The binder covers a patch of helices and loops on a GST N-terminal domain-containing protein from Gammaproteobacteria, where a proline and a phenylalanine sit among serines, arginines and other polar residues.

Target sequence: MQSNTDEVSRTPEEQAEVDRQCRSLALYEYESCPFCRRVLHEIERLSLNIELRNTREDSSARDELLEGGGRTMVPCLRITQETGATHWMYESADIVAWLRQQFA

Starting minibinder: SDELARRFLRRLRDMSDEELERALDSYSPEELINITIYAFAEETGEAADEDVEMLDSMSPEEVEEMVDQMKSYLRWVRDELRRR

Structure prediction before any mutation:
Amino acid sequence: MQSNTDEVSRTPEEQAEVDRQCRSLALYEYESCPFCRRVLHEIERLSLNIELRNTREDSSARDELLEGGGRTMVPCLRITQETGATHWMYESADIVAWLRQQFA
Amino acid sequence: SDELARRFLRRLRDMSDEELERALDSYSPEELINITIYAFAEETGEAADEDVEMLDSMSPEEVEEMVDQMKSYLRWVRDELRRR
């Protein structure tokens, strides 16, 4: 993975809160996907602990993505809202913008 | 067959935002796929799984979405090259 000198750092208390918020998130991806590269880099830069669902190595991840989001294209961020409803966000630029808004 | 991609990447770091957008807008989806595959391999040392034949099975909306994602990736590559 690419090193990022602008990596966000937080106090342990702040990071624990971010980690709690990230439990509602999962990123559907695979390593050989150029479009996923930008999102994965941003997750690292923001010091986010988000579950990764590899759609090439795990057929259940691919099936979840198709059934829930409607397309097998990656990257896709699954966001589980407080209501229990799930939002499936496609497009790497939208995902990066959303992550920055939430966690920068 | 990689000549377009090599030429693009040689210029990439030094392109202004306006120059980059003009270049990205000038390529067909097939050309963008080839450039993206080449750029990914140069960045990571690994082969991308995408290929131009994917276009044959895609709707116009899916092609447009893929084009947007490739441009976003290449903009990010330019910015990363400049940060070094």

All structures here are predicted, and every verdict on binding is computed from them rather than measured. Each trial makes one mutation in the reference, the best design so far. Residues belong to the binder unless marked as the target's.

Arg83, in helix 5, forms a salt bridge with target Asp6. What does R83Y do?

Result: Little change is expected, and the reference stays. Tyrosine rests against target Ser3 instead, suggesting that this bridge is replaceable.

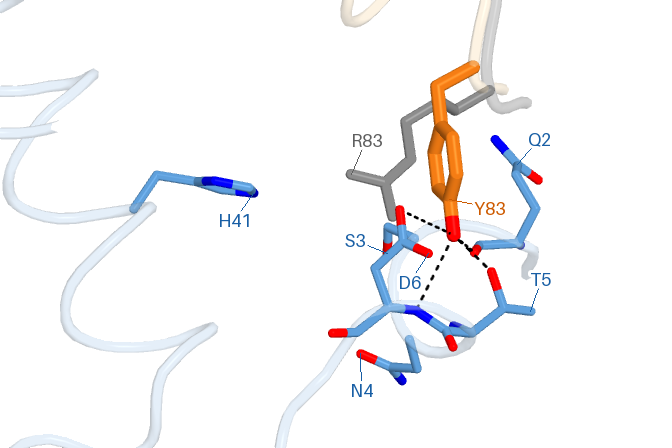
R83Y near target Ser3 and Asp6, with the old side chain gray, the new one orange and target residues blue. In every panel, a dashed line is a polar contact in that particular model; the text follows the consensus of the predictions, so the two can differ.

Gln69, in helix 5, touches target Phe35 and Glu91 and hydrogen-bonds to the backbone of target Ser92. How does Q69E fare?

Result: It is expected to help and joins the reference. Glutamate keeps those contacts, adding packing and further hydrogen bonding with target Ser92. A carboxylate accepts hydrogen bonds well, which may outweigh repulsion from target Glu91.

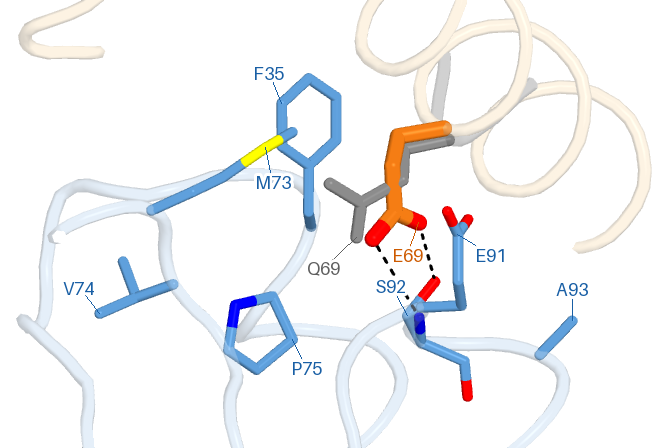
Q69E with target Phe35, Glu91 and Ser92.

Neighboring Asp68 has no consistent contact with the target. What if D68R reverses its charge?

Result: The reversal is expected to help, so it is kept. Arg68 forms a salt bridge with target Glu91, probably because it has both the reach and the complementary charge.

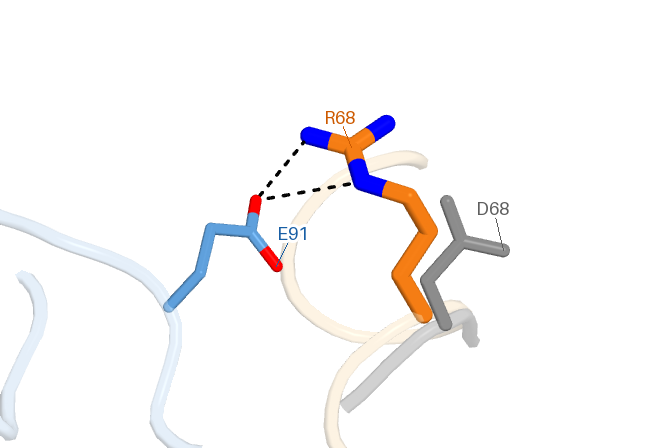
D68R beside target Glu91.

Glu50, in a loop, hydrogen-bonds to target Tyr30 and lies against target Pro34. What comes of E50L?

Result: Leucine is expected to help and enters the reference. It touches target Pro34 and Phe35. Covering these nonpolar rings seems worth losing the bond to target Tyr30 and a side-chain hydrogen bond between Asp49 and target Ser32.

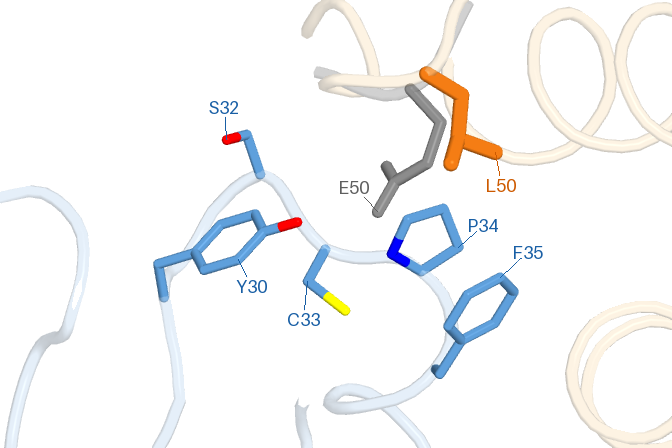
E50L with target Tyr30, Pro34 and Phe35.

Phe40, in helix 3, lies against target Ser32, Pro34 and Arg37. How does F40M compare?

Result: Methionine is expected to hurt badly. It reaches the same residues, but Asp49 loses contact with target Tyr30, and Leu50 with target Phe35. A flexible chain may support this region less well than a rigid ring.

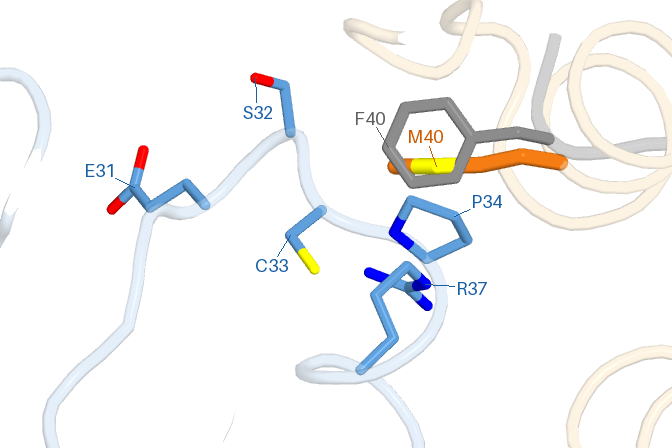
F40M with target Ser32, Pro34 and Arg37.

Trp76, in helix 5, covers target Arg37, Arg38 and His41. What happens with W76Q?

Result: This mutation is expected to hurt greatly. Glutamine touches only target Arg38, and Glu46 replaces Glu43 as the salt-bridge partner of target Arg37. Losing the broad aromatic face is the likely cost.

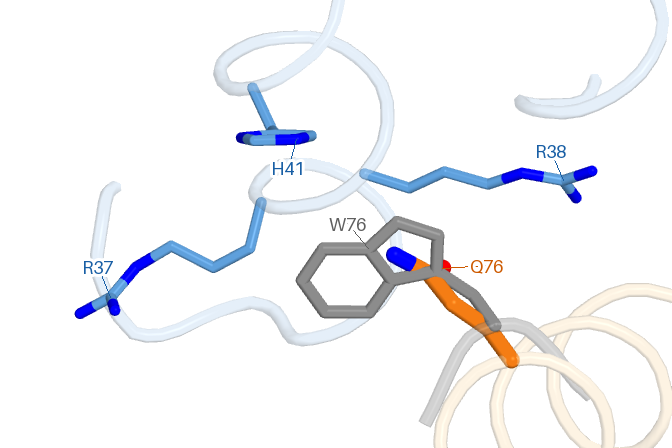
W76Q with target Arg37, Arg38 and His41.

Loop residue Asp49 touches target Tyr30, pairs backbone to backbone with target Ser32, and forms a salt bridge with target Arg56. What does D49K bring?

Result: It is expected to hurt. Lysine preserves the backbone pairing and adds a backbone hydrogen bond with target Tyr30, but the bridge disappears. A positive charge probably suits the vicinity of target Arg56 poorly.

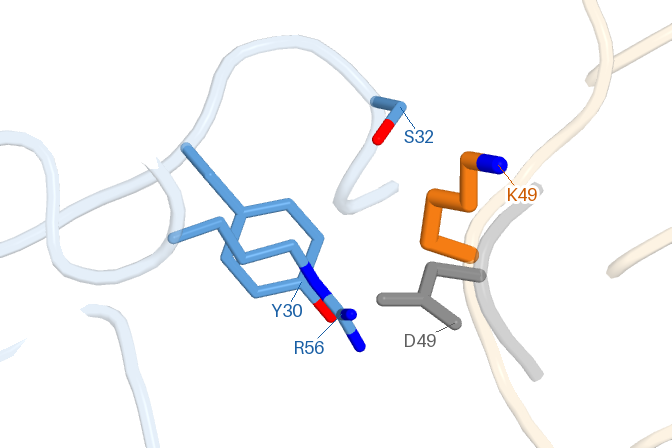
D49K with target Tyr30, Ser32 and Arg56.

Glu69 hydrogen-bonds to target Ser92 while sitting against target Phe35 and the acidic target Glu91. What follows from E69K?

Result: Lysine is expected to hurt severely. It touches target Phe35 and Met73 but forms no bridge to target Glu91. The lost hydrogen bonds to target Ser92 plausibly explain the decline.

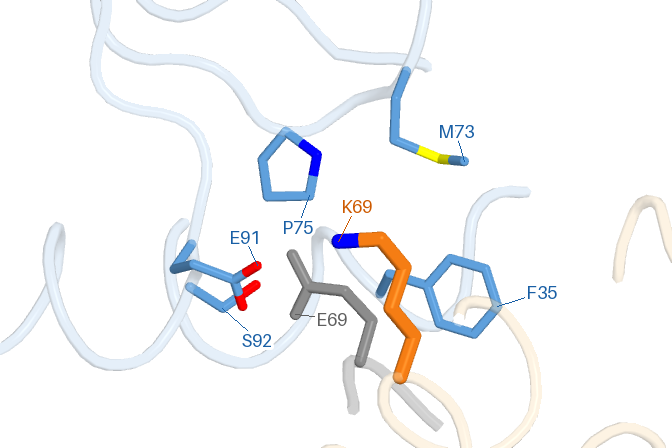
E69K with target Phe35, Met73, Glu91 and Ser92.

Arg68 has its salt bridge with target Glu91. How does R68E turn out?

Result: An acid here is expected to hurt a great deal. Glu68 makes no steady target contact, like the earlier aspartate, which supports the idea that this position benefits from positive charge.

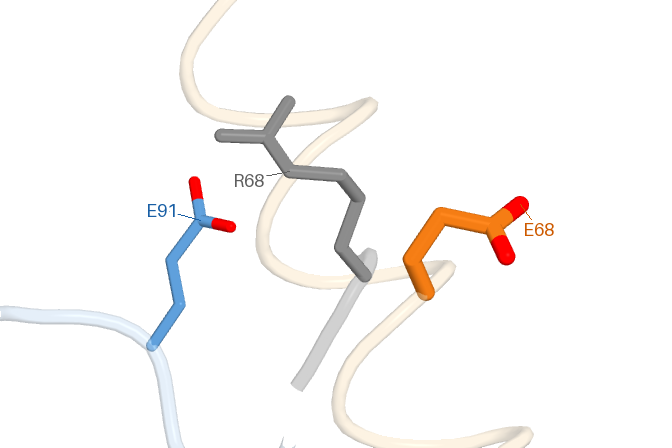
R68E beside target Glu91.

Ala48, in the loop, rests on target Pro34. What is the effect of A48D?

Result: Aspartate is expected to hurt, although it still touches the proline. Holding a charge against a nonpolar ring may be costly, and Tyr73 also trades its contact with target Arg37 for target Phe35.

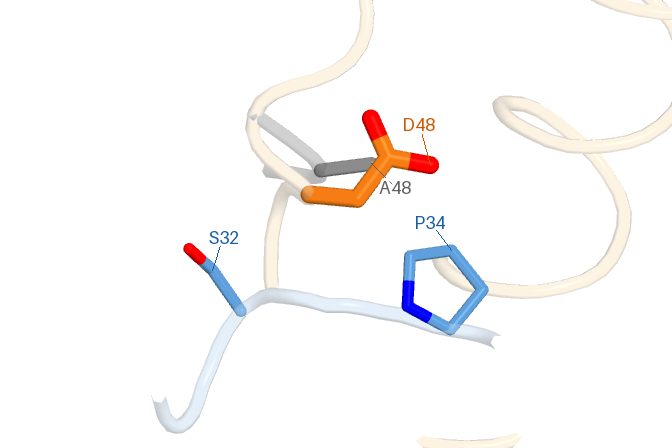
A48D with target Ser32 and Pro34.

Glu80, late in helix 5, only grazes target Asn4 and His41. What if E80Q removes its charge?

Result: The amide is expected to help and is carried forward. Gln80 lies against target Met1. A neutral group may fit better there, though contact with a chain end is a thin explanation.

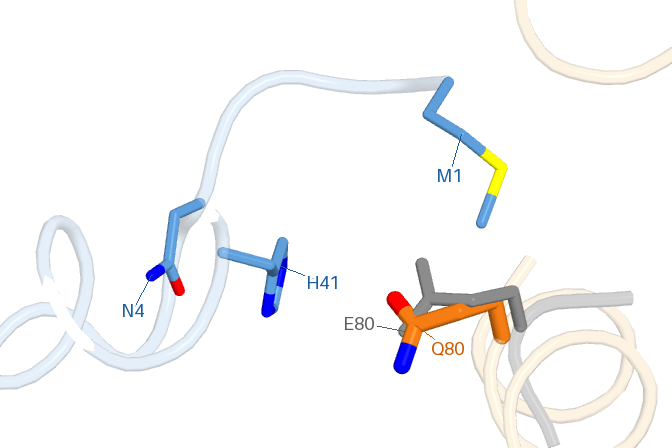
E80Q with target Met1, Asn4 and His41.

Back in helix 3, Phe40 spans target Ser32, Pro34 and Arg37. Where does F40N lead?

Result: Asparagine is expected to hurt sharply. It reaches only target Pro34, and Asp49 loses packing against target Ser32. Together with methionine, this points to a need for the ring's size and shape.

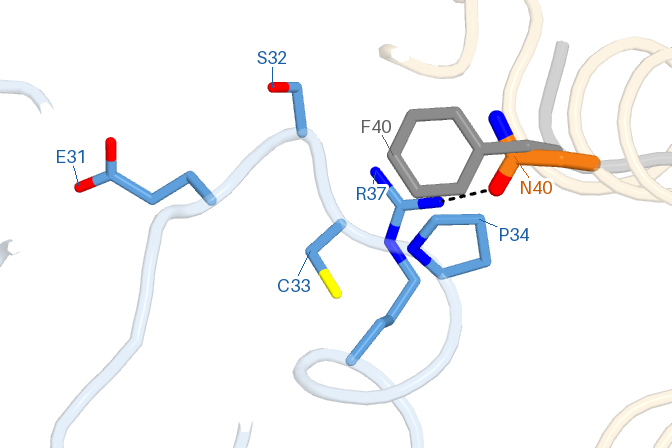
F40N with target Ser32, Pro34 and Arg37.

Leu50 sits against target Pro34 and Phe35. How does the design respond to L50R?

Result: The mutation is expected to hurt heavily. Arginine finds no stable contact, and the binder shifts on the target. With both glutamate and arginine trailing leucine, this spot appears to prefer a nonpolar side chain.

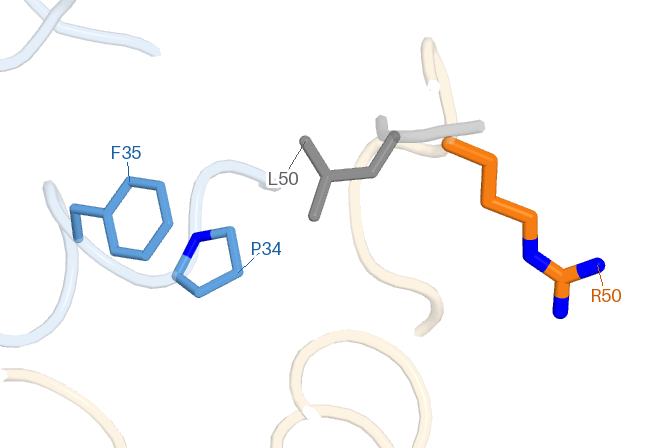
L50R with target Pro34 and Phe35.

Glu43, in helix 3, forms a salt bridge with target Arg37. What does shortening it through E43D do?

Result: No real difference is expected, so the reference keeps glutamate. Aspartate makes the same bridge, although Phe40 loses contact with that arginine. Either length of acid seems to serve.

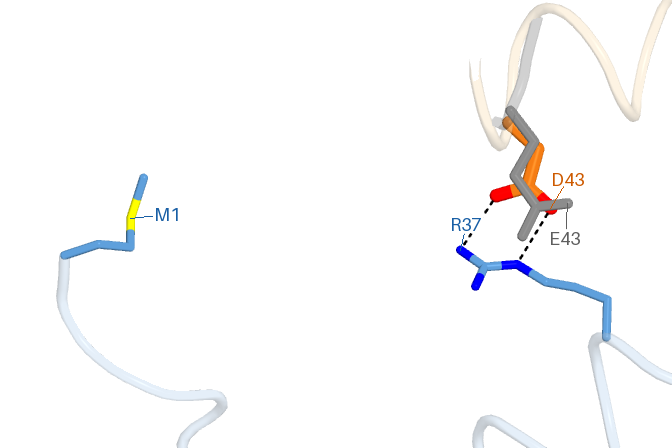
E43D with target Met1 and Arg37.

Trp76 lies across target Arg37, Arg38 and His41. What about W76F?

Result: The exchange is expected to be roughly neutral, and tryptophan stays. Phenylalanine covers the same residues, while Gln80 gains contact with target His41. Set beside glutamine, this suggests that an aromatic face is what counts.

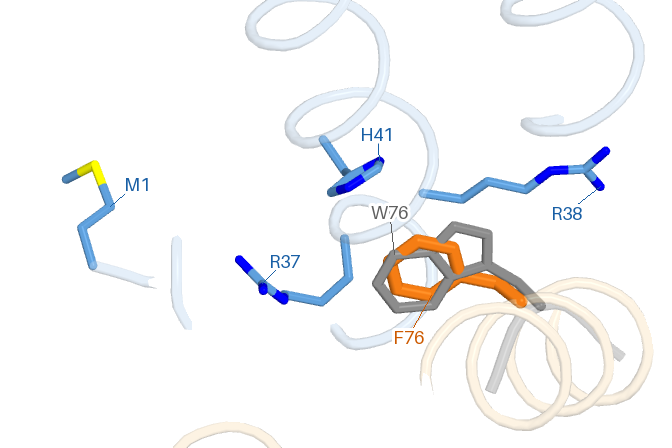
W76F with target Arg37, Arg38 and His41.

Tyr73, in helix 5, touches target Pro34 and Arg37. What happens when Y73F removes its hydroxyl?

Result: Removing it is expected to hurt. The ring stays on target Pro34 but leaves target Arg37, whose salt bridge passes from Glu43 to Glu46. The hydroxyl may help position that arginine, though no hydrogen bond between them is seen.

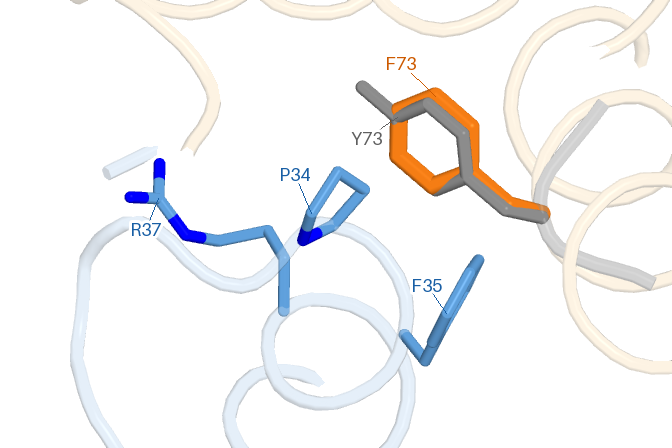
Y73F with target Pro34, Phe35 and Arg37.

Glu69 nestles among target Phe35, Met73 and Glu91 while hydrogen-bonding to target Ser92. How does E69T perform?

Result: Threonine is expected to hurt greatly. It still touches target Phe35 and now hydrogen-bonds to target Glu91, but Arg68 loses its bridge, and neither Thr69 nor Ser72 bonds to target Ser92. It is probably too short to take glutamate's place.

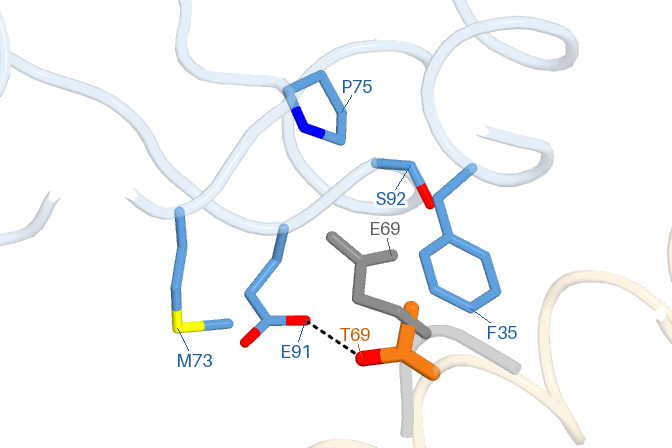
E69T with target Phe35, Met73, Glu91 and Ser92.

The best design in this series carries E50L, D68R, Q69E and E80Q. It is predicted to bind far better than the start, and its interface is modelled with confidence.

Final sequence: SDELARRFLRRLRDMSDEELERALDSYSPEELINITIYAFAEETGEAADLDVEMLDSMSPEEVEEMVREMKSYLRWVRDQLRRR

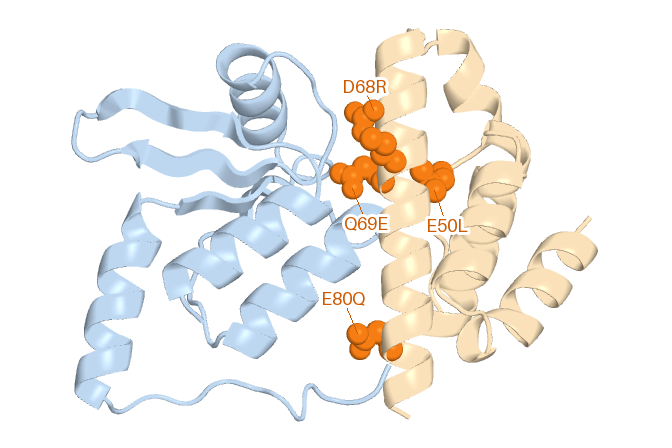
The final complex, with the target pale blue, the binder pale orange and side chains that differ from the start as orange spheres.

The predictions favor a binder that surrounds target Pro34 and Phe35 with largely nonpolar side chains: an aromatic ring at 40, leucine at 50, alanine rather than aspartate at 48, and tyrosine, hydroxyl included, at 73. Thr36, Met66 and Met70 also line this patch but were not varied. Position 76 is best left aromatic, either tryptophan or phenylalanine, to cover target Arg37, Arg38 and His41.

Around that center, they favor matched polar partners: Glu69 for target Ser92, Arg68 for target Glu91, Asp49 for target Arg56, and either acid at 43 for target Arg37. Glutamine is preferred to glutamate at 80, while 83 tolerates arginine or tyrosine. They argue against charges at 48 and 50, loss of the rings at 40 and 76, reversal of the favored charges at 49, 68 and 69, and any side chain at 69 that gives up hydrogen bonding to target Ser92.